# Editing a minibinder against an ArsR family regulator

The target is an ArsR family transcriptional regulator from Caenispirillum bisanense.

Target sequence: MSMTGDPQTQVMADRLAALGHPTRITIVEHLAHCPEGLAVTALQEALGIPLSTLSHHLVKLVHCGIVSQHRNGRTLLCRVEAGVLADVSSRLSPAARPPDGEA

Starting binder sequence: MKLIEILKKRLEEAAKEKDRKEKEAKIQKLLAKLYKAMDSEEDYSEEEMDELDELHEKIFKIQAKFMRENPGNWDKIFEEAEELEKKQ

Co-folded model of the target and the binder:
Amino acid sequence: MSMTGDPQTQVMADRLAALGHPTRITIVEHLAHCPEGLAVTALQEALGIPLSTLSHHLVKLVHCGIVSQHRNGRTLLCRVEAGVLADVSSRLSPAARPPDGEA
Amino acid sequence: MKLIEILKKRLEEAAKEKDRKEKEAKIQKLLAKLYKAMDSEEDYSEEEMDELDELHEKIFKIQAKFMRENPGNWDKIFEEAEELEKKQ
Repeated sequence: MSMTGDPQTQVMADRLAALGHPTRITIVEHLAHCPEGLAVTALQEALGIPLSTLSHHLVKLVHCGIVSQHRNGRTLLCRVEAGVLADVSSRLSPAARPPDGEA
Repeated sequence: MKLIEILKKRLEEAAKEKDRKEKEAKIQKLLAKLYKAMDSEEDYSEEEMDELDELHEKIFKIQAKFMRENPGNWDKIFEEAEELEKKQ
């Protein structure tokens, strides 16, 4: 398997494309500040955007693995996958600097 | 359980929609309603919660298929769908 055809590189490319939208960066920043997760309606209230707009962006983020949705008891929570963000950072910037979205 | 049956029927209708913009608009409205139902204080049974979870999974499978069929256009189609709804 060549390095240019590596499935892990394609996964990384898909994740970077997903982060390449201002609204999705903002979503990830909010979720990163709440590691336990947020219900979608609570996230929507914090962001002040239409719920249908939020759901559109969440579908993309969940599909590429940056965000997960998990039911905790009776509540469906959105969480950022911290390991995924760390992987993106380490592959593009091996220094200990945090990724761009923390500014 | 009437709400869950309504949501299921609306999903089947949205899945059959041929216009990409109309389909995306219907699915995102449906997903928004689903999130409100899942986050409500409504006293759903455990079985009803499982049905809501299954519906959520079905919607995401349809959306994943939609993304694969429209590579590189995911955000553009949604933006066009939003523009159409504002004119209505």

All structures and outcomes here come from computation, not from laboratory measurement.

## Isoleucine 6 to leucine, glutamine 63 to asparagine, tryptophan 74 to phenylalanine

This variant is computed to be neutral, so the starting binder remains the template, the best design so far. Binder position 6 makes no steady target contact, and Asn63 still rests against target Val59. Phe74 keeps the packing on target His56, Val59 and Lys60 but cannot supply tryptophan's hydrogen bond to that histidine.

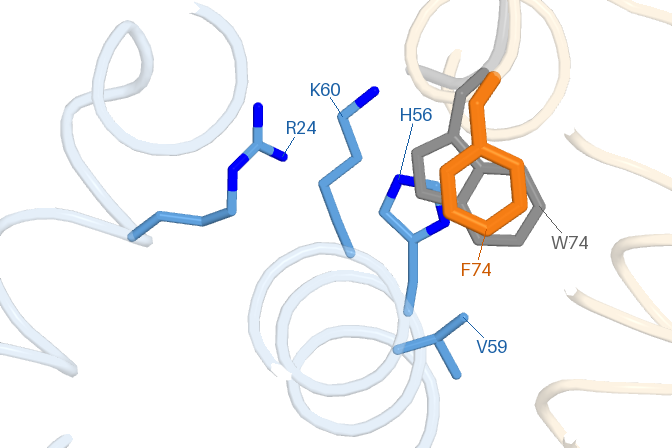
Tryptophan 74 (gray) to phenylalanine (orange), with target Arg24, His56, Val59 and Lys60 (blue). Only one of the repeated predictions is pictured each time, with dashes for its possible hydrogen bonds; the text counts only contacts that most of the models share.

## Histidine 56 to glutamine, methionine 67 to serine, phenylalanine 78 to histidine

Together these edits are computed to be strongly unfavorable. Binder Gln56 still hydrogen-bonds to target Gln69 but leaves Leu76, and the short Ser67 gives up packing on target Lys60 and His63. His78 keeps the old ring's partners. Lost nonpolar surface is a plausible cause, though no single edit can be blamed.

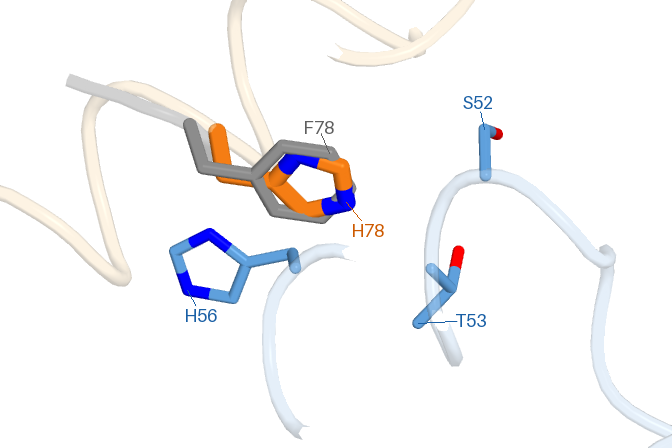
Phenylalanine 78 to histidine, with target Ser52, Thr53 and His56.

## Tyrosine 35 to phenylalanine, aspartate 39 to asparagine

The pair is computed to be highly unfavorable. Much of the packing survives, but two hydrogen bonds disappear: binder Tyr35 to target Gln69, and binder Asp39 to target Thr41. This patch appears to need polar partners as well as a matching shape.

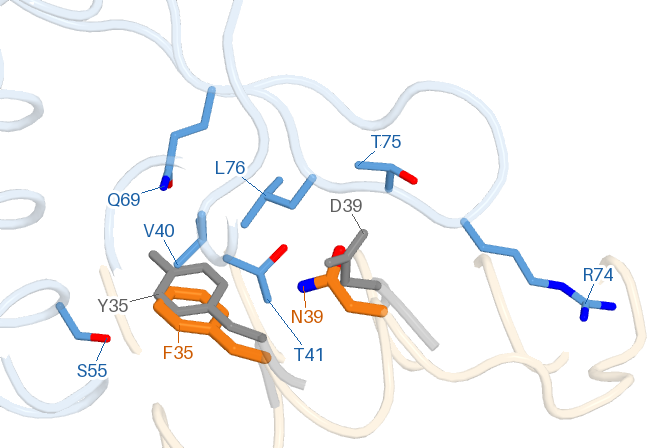
Tyrosine 35 to phenylalanine and aspartate 39 to asparagine, with target Val40, Thr41 and Gln69.

## Tyrosine 35 to leucine

This edit is computed to be unfavorable. Binder Tyr35 spans target Val40, Ser55, Gln69 and Leu76, whereas leucine meets only Leu51. A shorter hydrophobic side chain seems unable to replace the ring and its hydroxyl.

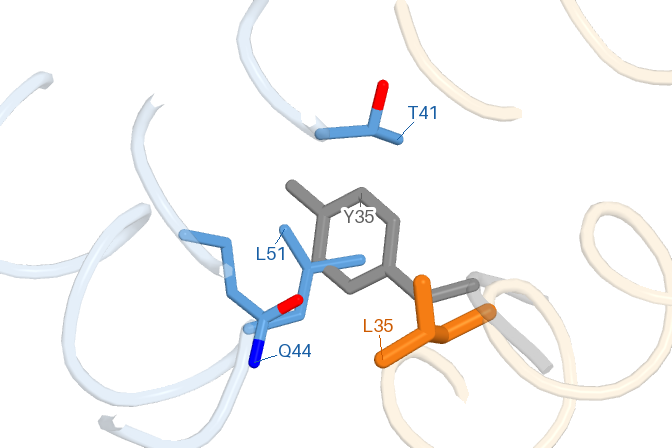
Tyrosine 35 to leucine, with the old binder overlaid on the new pose near target Thr41, Gln44 and Leu51.

## Phenylalanine 78 to tyrosine

The computed effect is neutral, and the template stays. Tyr78 preserves the packing on target Thr53 and His56 and adds hydrogen bonds to Ser52 and Thr53. These may only repay the cost of taking the hydroxyl out of water.

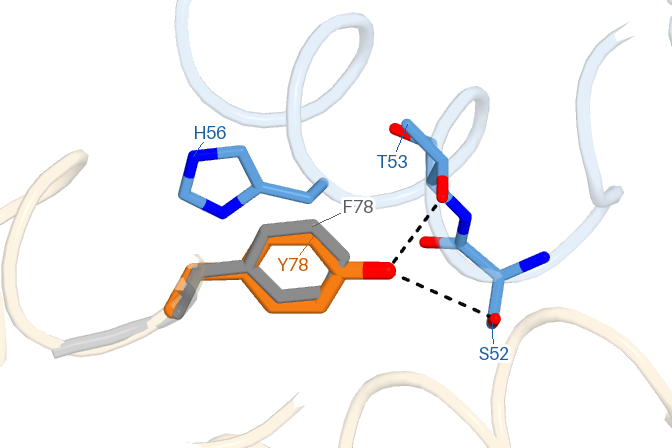
Phenylalanine 78 to tyrosine, with target Ser52, Thr53 and His56.

## Tryptophan 74 to serine, aspartate 75 to glutamine

This variant is computed to be very unfavorable. Ser74 offers a hydrogen bond to target Lys60 where a ring had covered His56, Val59 and Lys60. Uncharged Gln75 loses the salt bridge to target Arg24 and the hydrogen bond to target His56. Either edit could be responsible.

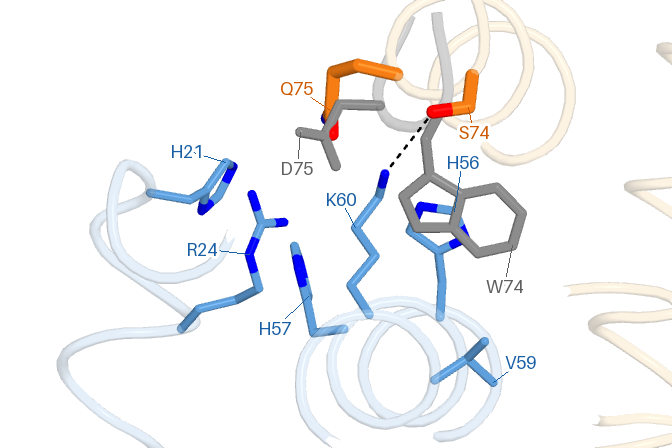
Tryptophan 74 to serine and aspartate 75 to glutamine, with target Arg24, His56, Val59 and Lys60.

## Aspartate 53 to serine

Serine here is computed to be unfavorable. Binder Asp53 lies against target Arg71 and forms a salt bridge with it, while Ser53 makes only a hydrogen bond. The arginine probably prefers a negatively charged partner.

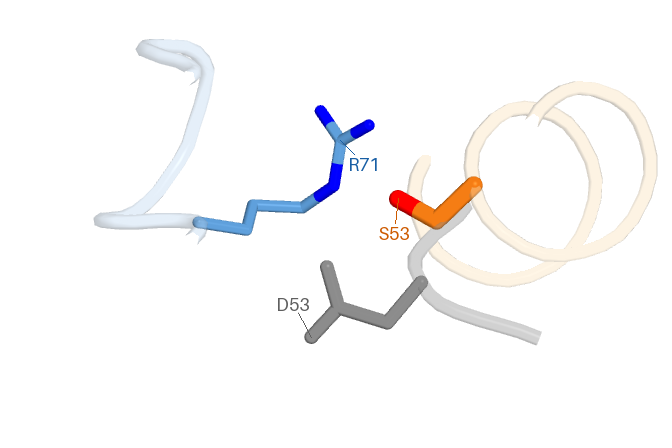
Aspartate 53 to serine, with target Arg71.

## Glutamine 28 to alanine, phenylalanine 60 to methionine

The pair is computed to be favorable, and both edits enter the template. Ala28 gives up glutamine's contacts with target Ser52, Ser55 and His56, while flexible Met60 stays on target Val59 and Val62. Binder Asp39 gains hydrogen bonds to the backbone of target Val40 and Thr41, although binder Glu24 and Glu82 lose their hydrogen bonds. The binder may settle differently, but the contacts do not clearly explain the gain.

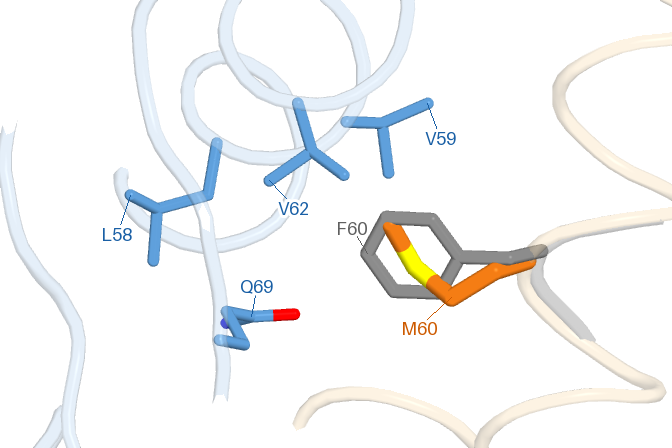
Phenylalanine 60 to methionine, with target Leu58, Val59, Val62 and Gln69.

## Tryptophan 74 to tyrosine, aspartate 75 to histidine

These edits are computed to be strongly unfavorable. Tyr74 retains packing on target His56 alone, and His75 loses both the salt bridge to target Arg24 and the hydrogen bond to target His56. A ring at binder position 74 is apparently not enough by itself.

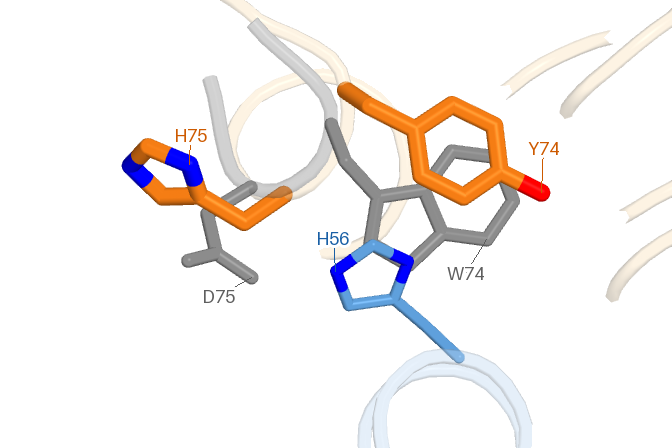
Tryptophan 74 to tyrosine and aspartate 75 to histidine, with the old binder overlaid on the new pose near target His56.

## Tyrosine 35 to phenylalanine, aspartate 43 to glutamine

The computed outcome is unfavorable. Phe35 again lacks the hydrogen bond to target Gln69, and Gln43, in a binder loop, only grazes target Arg74, with which aspartate formed a salt bridge. Both polar losses may contribute.

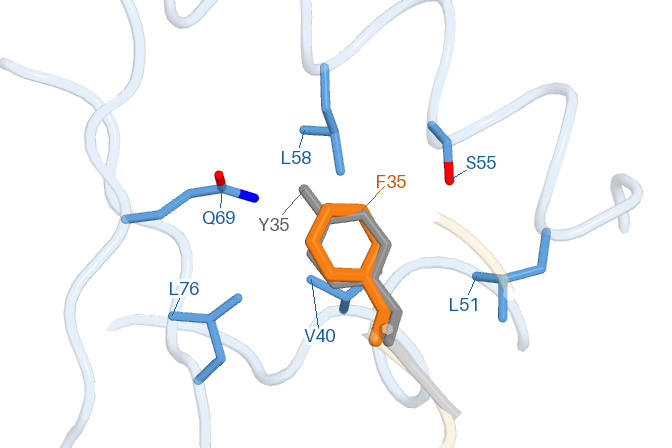
Tyrosine 35 to phenylalanine, with target Val40, Ser55, Gln69 and Leu76.

## Tryptophan 74 to phenylalanine

Made alone, this edit is computed to be favorable and joins the template. Phe74 covers target His56, Val59 and Lys60 without tryptophan's hydrogen bonds. Binder Glu24 and Glu82 regain hydrogen bonds to target His56 and Thr53, respectively, perhaps because the smaller ring fits more easily. The first variant carried this edit too, and its companion edits or different template may have hidden the benefit.

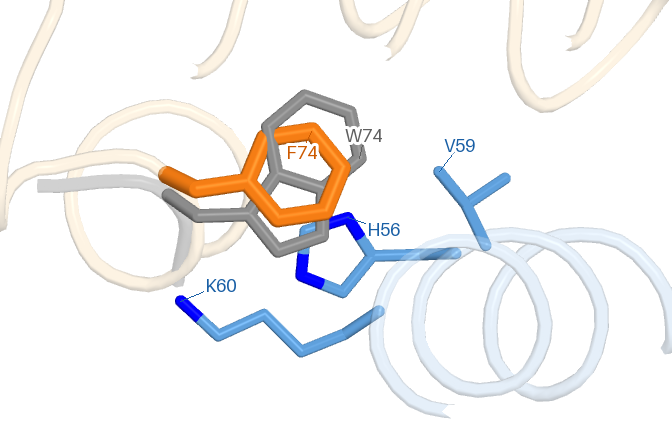
Tryptophan 74 to phenylalanine, with target His56, Val59 and Lys60.

## Alanine 64 to glutamine, aspartate 75 to histidine, phenylalanine 78 to arginine

This combination is computed to be highly unfavorable. Binder position 64 remains peripheral, His75 has no steady partner, and Arg78 leaves target Thr53 and His56. Binder Phe74 also slips off target His56 and Val59. Removing an acid and adding a positive charge near target Arg24 likely disrupts this whole patch.

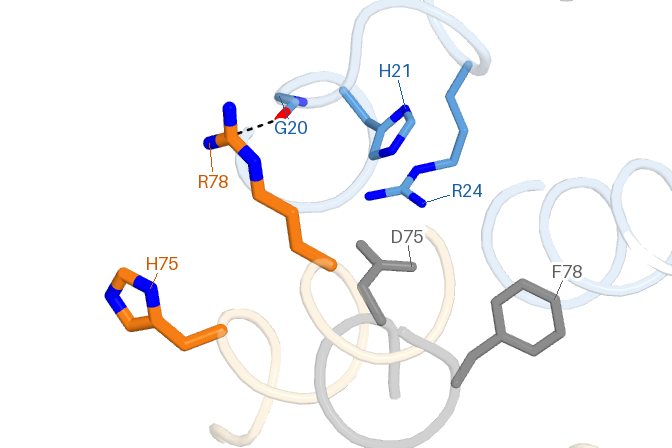
Aspartate 75 to histidine and phenylalanine 78 to arginine, with the old binder overlaid on the new pose near target His21 and Arg24.

## Glutamine 63 to leucine

Leucine is computed to be very unfavorable. It sits against target Val59 just as glutamine does, so local contacts do not explain the result. Binder Asp75 loses its salt bridge to target Arg24, which suggests an indirect cost.

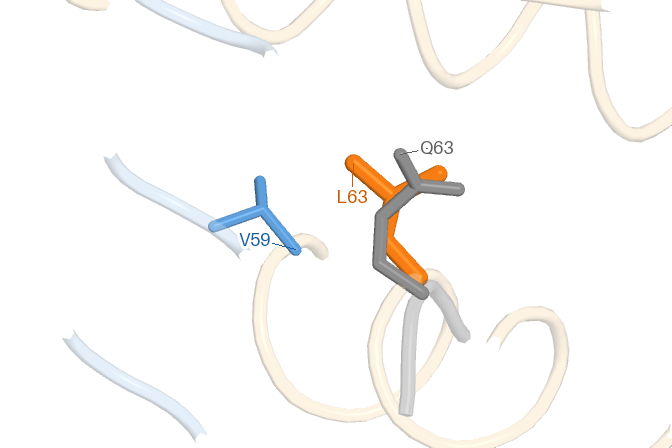
Glutamine 63 to leucine, with target Val59.

## Tyrosine 35 to glutamine

This variant is computed to be unfavorable. Gln35 touches target Val40 and hydrogen-bonds to Ser55, but no longer engages Gln69 or Leu76. Polarity without tyrosine's length and broad ring appears insufficient.

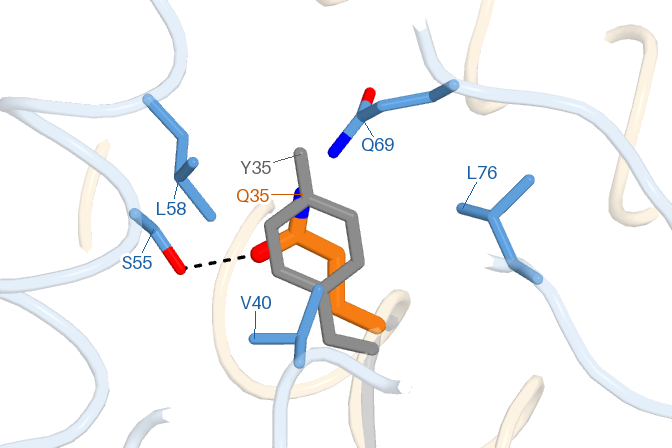
Tyrosine 35 to glutamine, with target Val40, Ser55, Gln69 and Leu76.

## Glutamate 13 to lysine, alanine 32 to glycine, histidine 56 to arginine

The trio is computed to be favorable and is carried into the template. Binder position 13 has no steady target contact. Gly32 trades packing on target Leu51 and Ser52 for a backbone hydrogen bond to Ser55, and binder Arg56 keeps histidine's contacts with target Gln69 and Leu76.

Binder Ala28 now meets target Ser52, and Tyr35 reaches target Leu58, although Asp53 loses its salt bridge to target Arg71. A closer approach of the binder's second helix could explain the gain, but none of these edits is tested alone.

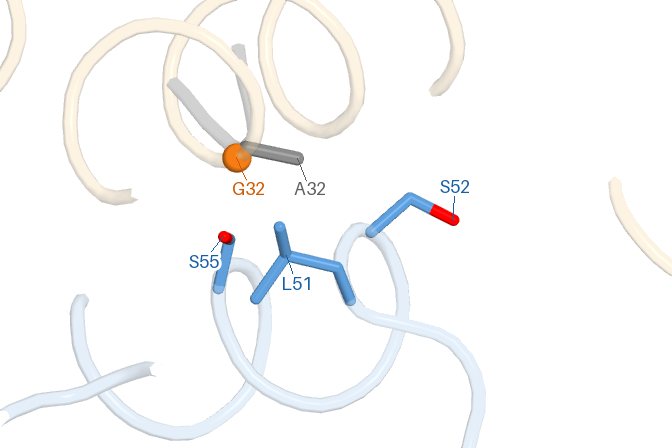
Alanine 32 to glycine, with target Leu51, Ser52 and Ser55.

## Glutamate 42 to glutamine, asparagine 70 to tyrosine

These loop edits are computed to be unfavorable. Binder Glu42 hydrogen-bonds through its backbone to target Arg74, which Gln42 merely brushes. The negative charge may help position the loop, though Tyr70 could also matter despite making no steady target contact.

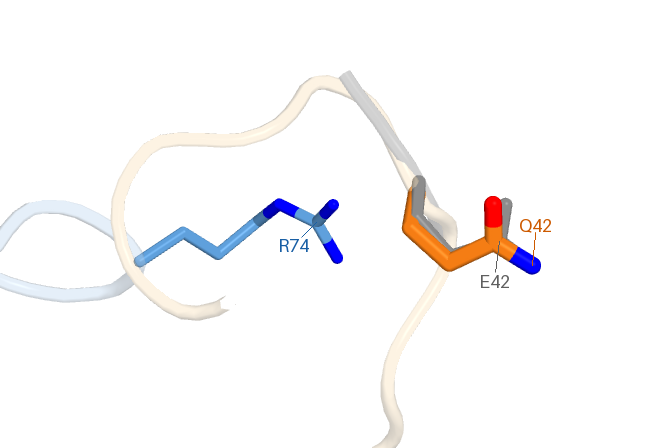
Glutamate 42 to glutamine, with target Arg74.

## Methionine 49 to isoleucine, methionine 60 to phenylalanine

This variant is computed to be neutral and is not adopted. Ile49 stays on target Arg71 but loses Arg74, while Phe60 contacts target Val62 as well as Val59. Binder Asp53 recovers its salt bridge to target Arg71, so gains and losses may cancel.

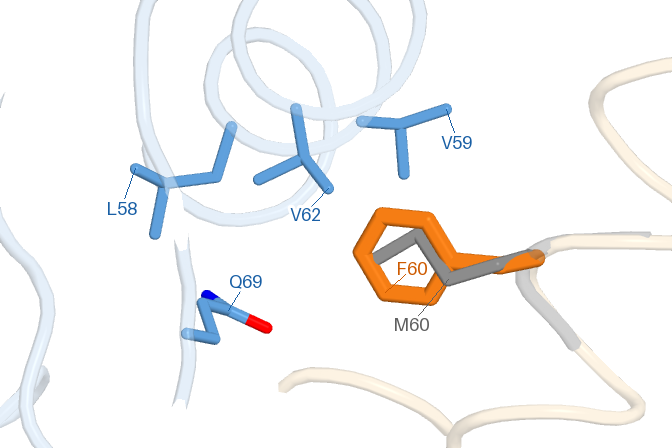
Methionine 60 to phenylalanine, with target Leu58, Val59, Val62 and Gln69.

## The final design

Best sequence overall: MKLIEILKKRLEKAAKEKDRKEKEAKIAKLLGKLYKAMDSEEDYSEEEMDELDELREKIMKIQAKFMRENPGNFDKIFEEAEELEKKQ

This design is computed to be far more favorable than the start. It carries glutamate 13 to lysine, glutamine 28 to alanine, alanine 32 to glycine, histidine 56 to arginine, phenylalanine 60 to methionine and tryptophan 74 to phenylalanine.

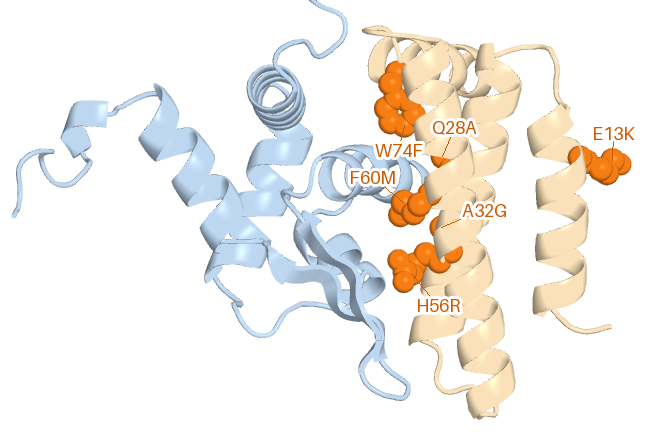
The final complex, with the target pale blue, the binder pale orange and side chains that differ from the start as orange spheres.

## What this target wants from a binder

The predictions favor aromatic anchors at binder positions 35, 74 and 78. Tyrosine outperforms every replacement tried at 35, packing broadly while hydrogen-bonding to target Gln69. Phenylalanine suits 74, over target His56, Val59 and Lys60, and either phenylalanine or tyrosine serves at 78.

They also favor acids facing the target's arginines: in the final design, binder Asp75 pairs with Arg24, Asp43 with Arg74 and Asp50 with Arg71. Small residues at binder positions 28 and 32, arginine at 56 and methionine at 60 fit well, though the evidence comes only from combined edits.

The changes to avoid, on these predictions, are replacing binder Tyr35, putting leucine at 63 and putting serine at 53. Combinations that remove the acid at 39, 42, 43 or 75, or place histidine or arginine at 78, are also disfavored.